A surface that mixes oily side chains with charged and polar ones poses a double problem: a binder must cover the nonpolar groups while compensating any polar group that it takes out of water. The largely helical site on this HPt domain-containing protein from Pedobacter was such a surface.

Target sequence: MKEQPEFKLINLSYMQEISLGDLEYEKKVTTLFIEIIPENLVDLETYFELKSFENLKKTLHHMQSSISIMGLDDKLSKYMDFEAYENANEKEIKEKMDFITTICIQAIAEAKDYLKNLG

Starting nanobody (VHH) sequence: EVQLVESGGGLVQPGRSLTLSCAASGFIFDPLMTGWYRQAPGKQRELVAAIISEFRYYADSVKGRFTISRDNAKNSIYLQMNSLRPEDTALYYCAAFGRDGDTRELYWGQGTQVTVSS

In silico complex, binder last:
Amino acid sequence: MKEQPEFKLINLSYMQEISLGDLEYEKKVTTLFIEIIPENLVDLETYFELKSFENLKKTLHHMQSSISIMGLDDKLSKYMDFEAYENANEKEIKEKMDFITTICIQAIAEAKDYLKNLG
Amino acid sequence: EVQLVESGGGLVQPGRSLTLSCAASGFIFDPLMTGWYRQAPGKQRELVAAIISEFRYYADSVKGRFTISRDNAKNSIYLQMNSLRPEDTALYYCAAFGRDGDTRELYWGQGTQVTVSS
Repeated sequence: MKEQPEFKLINLSYMQEISLGDLEYEKKVTTLFIEIIPENLVDLETYFELKSFENLKKTLHHMQSSISIMGLDDKLSKYMDFEAYENANEKEIKEKMDFITTICIQAIAEAKDYLKNLG
Repeated sequence: EVQLVESGGGLVQPGRSLTLSCAASGFIFDPLMTGWYRQAPGKQRELVAAIISEFRYYADSVKGRFTISRDNAKNSIYLQMNSLRPEDTALYYCAAFGRDGDTRELYWGQGTQVTVSS
């Protein structure tokens, strides 16, 4: 049971500043995060395997709003930065992607718990 | 530097329409989450409508009457308000997240007054 008063990874302060307590907005945003991020993670892996690094960067870019609204910038912003990939070799790119994946999988689990608490 | 400027408010009769505009400058090329809010006298500020990527959210009180939109080329967002009611009277704000290095901040406009009265 992971029913804690605060989360280890996600930070809801930004979403709550935007929502001003509107629960339906919070449910929608949290649901979108849970649904969209796994698709983005699959895309990152696919584009890495295909060596399509321009599409990999586009996928990182598309994830940015979802990452930010769930308060993950402090953990992921450096790994999402296009400059970090400009001179990176494939091993370095894979390591960054694996870290993103690890954090996002854990964040999705926390987001699901949060969504349950919203009713 | 991020600036948000609202316009389009005014005094209108019930049942009429208004379009609010919010022009952003210094705002990032890829828009972050953005929305329209309102604060009626003596009440708390509330969310009215928001854009989240390709999705649009509306408070129940305005669904079917208000439409939020964005024009990326003009770096602007809009709120089309139809079938206005006296209960829509409020100071309307646009807000958006912006990035300053590793820091995210919520930026607010100055507000534009909408008054719906007979």

Residues are numbered sequentially along each chain, not by an antibody scheme. Nothing was measured experimentally; all structures and binding effects were computational predictions. Each candidate made one replacement in the current lead, initially the starting nanobody, and was compared with it.

For leucine in place of Asp30, in the binder's CDR1, the prediction was that binding went down. Aspartate had hydrogen-bonded to target His61, whereas leucine, whose side chain cannot do so, found no lasting partner. Binder Arg104 also lost contact with target Tyr14. The missing hydrogen bond was a likely cause.

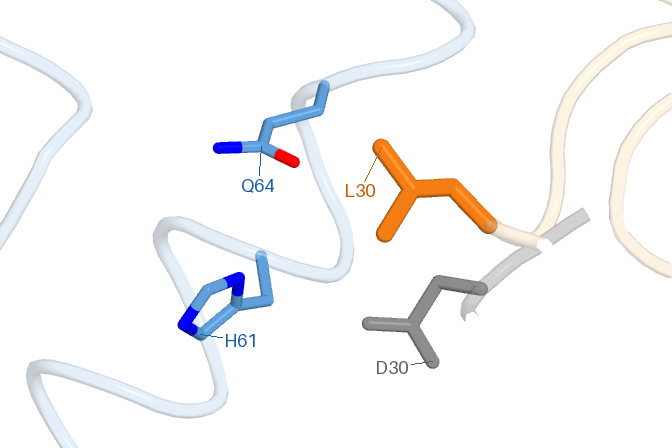
Leucine (orange) in place of binder Asp30 (gray), with target His61 and Gln64 (blue). Each close-up shows one of several predicted models, with close polar atoms joined by dashes; a bond that most other predictions lack is treated as absent in the text.

Histidine in place of Arg99, in CDR3, had a neutral predicted effect on binding. Arginine's salt bridge to target Asp73 disappeared, and histidine made no persistent contact. The bridge was perhaps dispensable because binder Arg104 paired with the same carboxylate. The current lead stood, as it did after any tie.

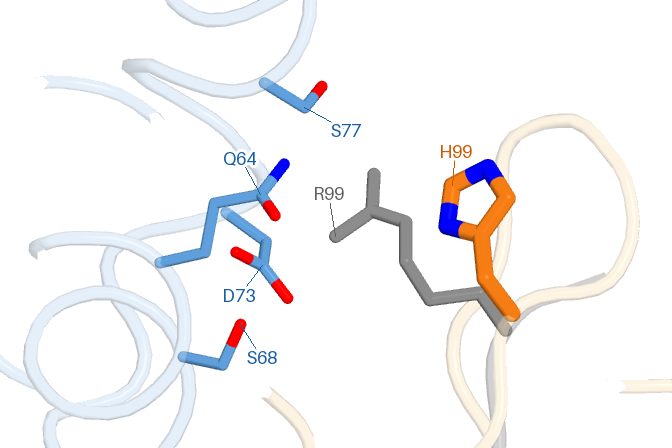
Histidine in place of binder Arg99, with target Gln64, Ser68, Asp73 and Ser77.

With histidine in place of Tyr57, in CDR2, the target was expected to be bound about as well as by the current lead. Both rings hydrogen-bonded to target Asp22 and lay against Glu24 and Tyr25. Histidine traded packing against Asp22 for a hydrogen bond to target Lys28, while binder Arg104 lost contact with target Tyr14. These changes may have balanced out.

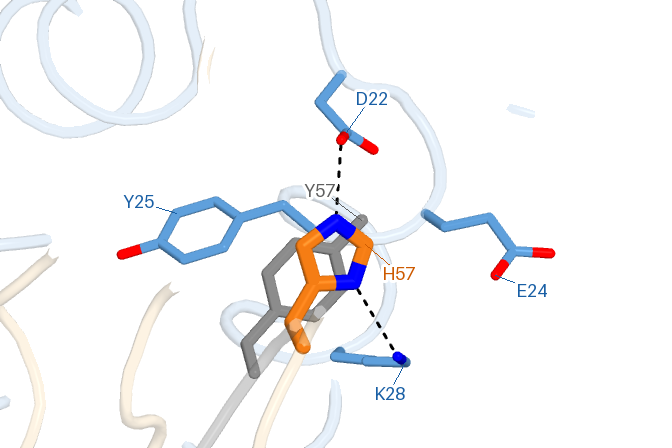
Histidine in place of binder Tyr57, with target Asp22, Glu24, Tyr25 and Lys28.

Following the introduction of isoleucine in place of Pro31, in CDR1, predicted binding was enhanced. Neither residue consistently touched the target, so direct contacts did not explain the gain. Proline restricts the backbone, and removing it may have let the loop settle differently. This candidate became the current lead.

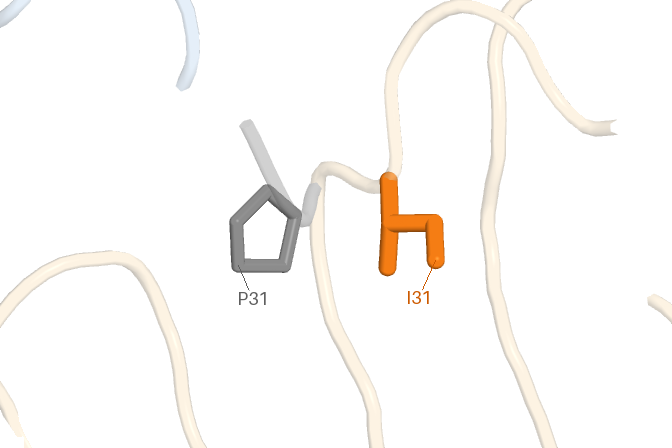
Isoleucine in place of binder Pro31, with no target residue near enough to draw.

The call for leucine in place of Arg104, in CDR3, was that predicted binding stayed flat. Arginine had rested against target Tyr14 and Asp73 and formed a salt bridge with the latter; leucine kept only the Tyr14 contact. Charged groups must shed water to pair, which may explain why the bridge brought little net benefit. Arginine stayed.

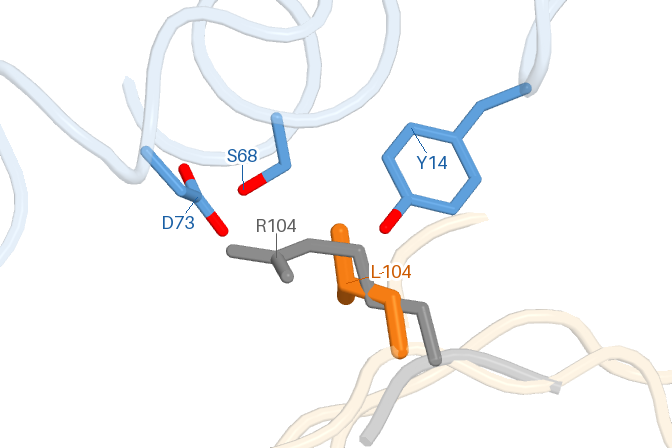
Leucine in place of binder Arg104, with target Tyr14, Ser68 and Asp73.

Tyrosine in place of Leu106, in CDR3, was computed to be unfavorable for binding. It kept leucine's contact with target Glu17, added a hydrogen bond there and reached target Tyr14. Binder Leu32 and the Gly98 backbone also engaged Tyr14, and binder Met33 met target Tyr25. However, packing was lost between binder Tyr37 and target Ile18, and between binder Arg104 and target Asp73. The larger ring may have bought its new contacts at the expense of better ones.

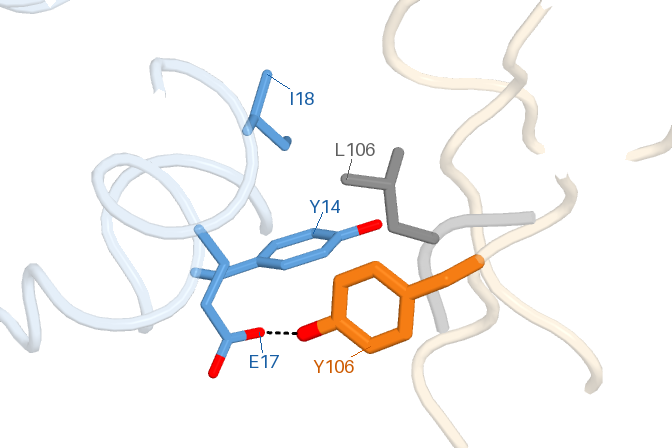
Tyrosine in place of binder Leu106, with target Tyr14, Glu17 and Ile18.

With leucine in place of Ile52, in CDR2, the target was predicted to be bound better than by the current lead. Isoleucine had touched target Tyr25 and Ile69; leucine kept Ile69 and exchanged Tyr25 for Val29 and Ser65. Binder Tyr57 also gained packing against target Asp22. Since these side chains are isomers, the benefit probably came from shape. Leu52 was carried forward with Ile31.

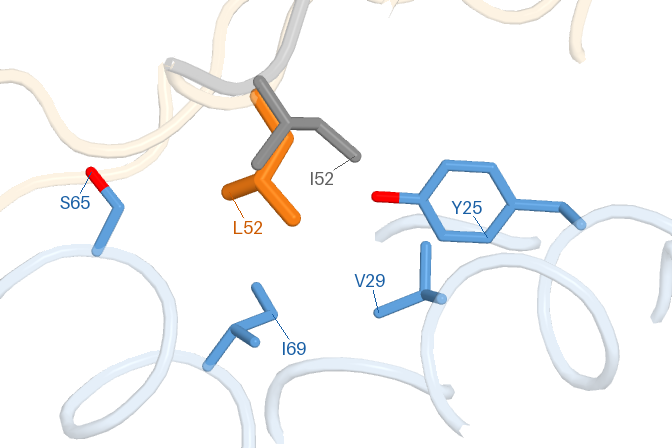
Leucine in place of binder Ile52, with target Tyr25, Val29, Ser65 and Ile69.

After histidine was put in place of the new Leu52, modelled binding was essentially unaltered. Histidine gave up target Val29, Ser65 and Ile69 to lie against Tyr25 and hydrogen-bond to it. A close approach of two positive charges, binder Lys63 and target Lys28, also vanished. Different interactions apparently had similar worth here, and leucine was retained.

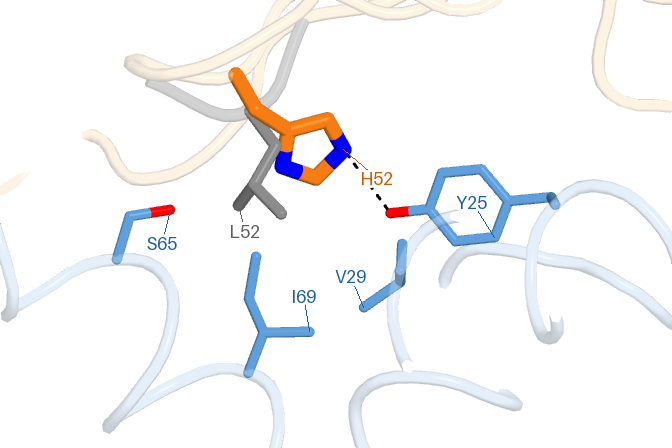
Histidine in place of binder Leu52, with target Tyr25, Val29, Ser65 and Ile69.

For phenylalanine in place of Met33, in CDR1, the prediction was a fall in binding. Methionine had contacted target Ile18, and phenylalanine reached both Ile18 and Tyr25, so the contacts alone did not account for the loss. A rigid ring may have fitted less comfortably than a flexible chain.

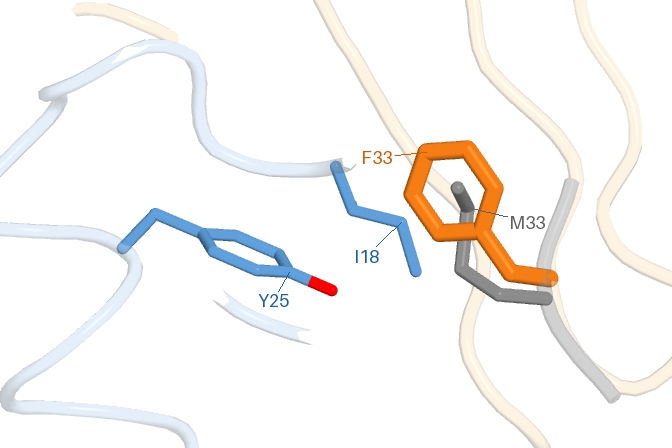
Phenylalanine in place of binder Met33, with target Ile18 and Tyr25.

Isoleucine in place of Phe97, in CDR3, had a strongly unfavorable effect on predicted binding. Both residues sat against target Tyr14 and Ile18. Elsewhere, binder Arg104 gained a hydrogen bond to the backbone of target Ser68, and binder Tyr57 lost contact with target Glu24. Those shifts hardly explained so large a drop. Plausibly, a smaller, branched side chain could not reproduce the fit of a broad aromatic face.

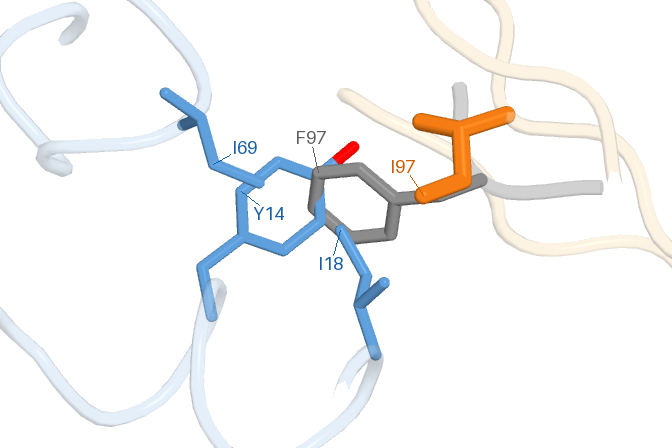
Isoleucine in place of binder Phe97, with target Tyr14, Ile18 and Ile69.

With asparagine in place of Arg104, in CDR3, the target was expected to be held more tightly than by the current lead. Arginine's packing and salt bridge gave way to two hydrogen bonds, one between the binder backbone and target Tyr14, the other to target Asp73. As leucine had matched arginine, charge seemed unnecessary, and the gain may have come from well-placed hydrogen bonds. Asn104 joined the current lead.

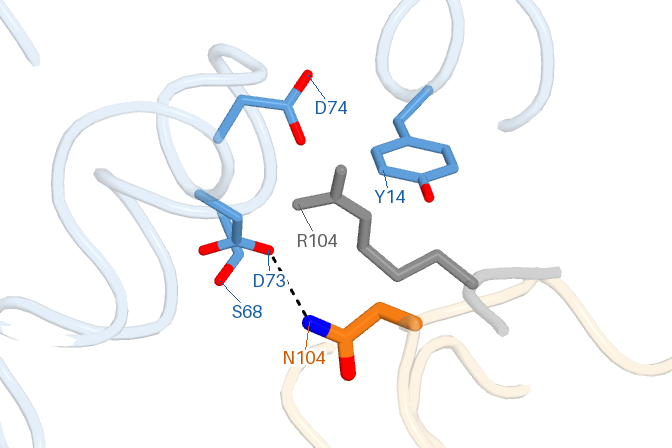
Asparagine in place of binder Arg104, with target Tyr14, Ser68, Asp73 and Asp74.

The call for leucine in place of Phe55, in CDR2, was roughly level predicted binding. Phenylalanine had covered target Lys28 and Leu32, whereas leucine covered Lys28 and Val29, and binder Leu52 lost its own contact with Val29. Nonpolar bulk without a ring appeared sufficient, though the current lead kept phenylalanine.

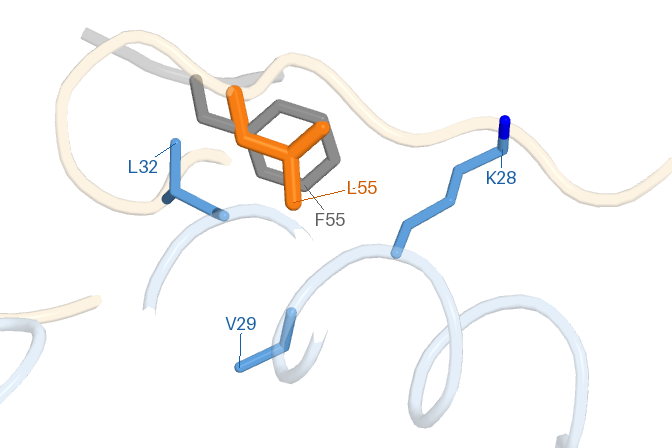
Leucine in place of binder Phe55, with target Lys28, Val29 and Leu32.

Glycine in place of Ser53, in CDR2, was computed to be neutral for binding. Both residues only grazed target Ser65, suggesting that the binder's serine hydroxyl contributed little. The replacement was not kept.

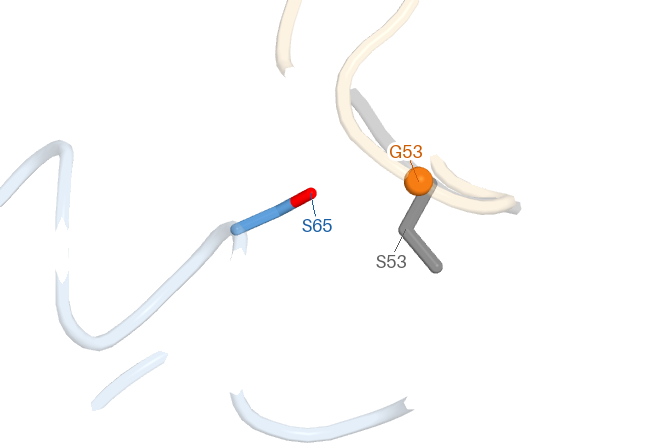
Glycine in place of binder Ser53, with target Ser65.

With glycine in place of Asp102, in CDR3, the target was predicted to be bound about as well as before. Neither residue held a contact with the target, so removing the charge presumably disturbed little at the interface. The current lead was unchanged.

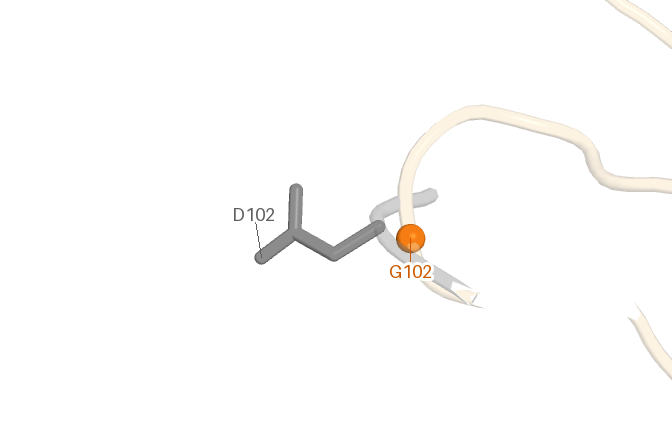
Glycine in place of binder Asp102, with no target residue near enough to draw.

Following the introduction of proline in place of Asn104, in CDR3, predicted binding was reduced. Proline leaned on target Tyr14 but lost both hydrogen bonds, consistent with its having neither a backbone NH nor a polar side chain. Binder Arg99 gained a hydrogen bond to target Ser68 and a salt bridge to Asp73, apparently without making up the difference.

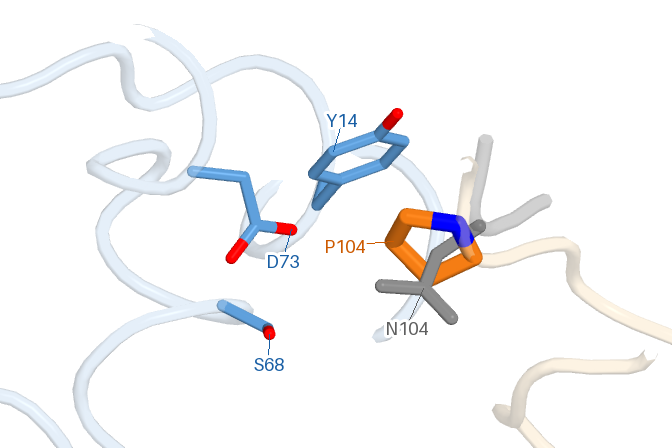
Proline in place of binder Asn104, with target Tyr14, Ser68 and Asp73.

For isoleucine in place of Asp30, in CDR1, the prediction was weaker binding. The hydrogen bond to target His61 gave way to a glancing contact. Two nonpolar replacements had now fared alike here, strengthening the inference that this polar interaction mattered.

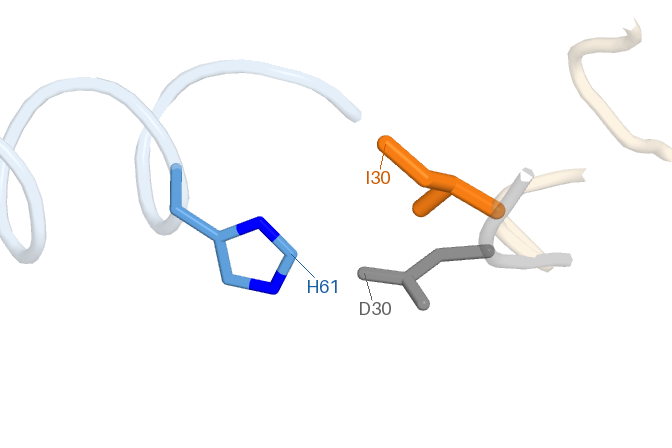
Isoleucine in place of binder Asp30, with target His61.

The best design overall carried isoleucine in place of Pro31, leucine in place of Ile52 and asparagine in place of Arg104. It was predicted to bind far better than the starting nanobody, and its interface was modelled with confidence.

Final sequence: EVQLVESGGGLVQPGRSLTLSCAASGFIFDILMTGWYRQAPGKQRELVAAILSEFRYYADSVKGRFTISRDNAKNSIYLQMNSLRPEDTALYYCAAFGRDGDTNELYWGQGTQVTVSS

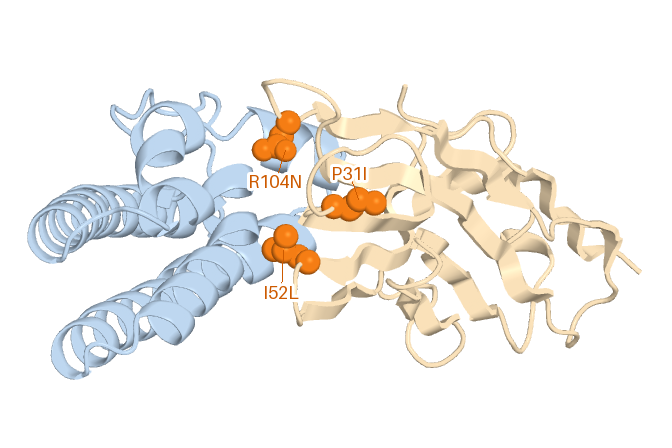
The final complex, with the target pale blue, the binder pale orange and the replaced side chains Ile31, Leu52 and Asn104 as orange spheres.

Taken together, the predictions favored nonpolar coverage of target Tyr14 and Ile18, with an aromatic ring at binder position 97. Nearby, Met33 and Leu106 were preferred to the bulkier aromatics tried. Framework residues Tyr37, Arg45 and Leu47 covered target Ile18, Leu20 and Tyr25, but were never varied. CDR2 allowed some choice: leucine or histidine at 52, phenylalanine or leucine at 55, and tyrosine or histidine at 57.

For the polar groups, the predictions favored aspartate at binder position 30, facing target His61, and asparagine at 104, hydrogen-bonding to target Tyr14 and Asp73; neither arginine salt bridge to Asp73 seemed individually necessary. Isoleucine was preferred at binder position 31 despite making no lasting contact. The choices to avoid, by these predictions, were proline at 31 or 104, aliphatic side chains at 30, aromatic bulk at 33 or 106 and, above all, isoleucine in place of Phe97.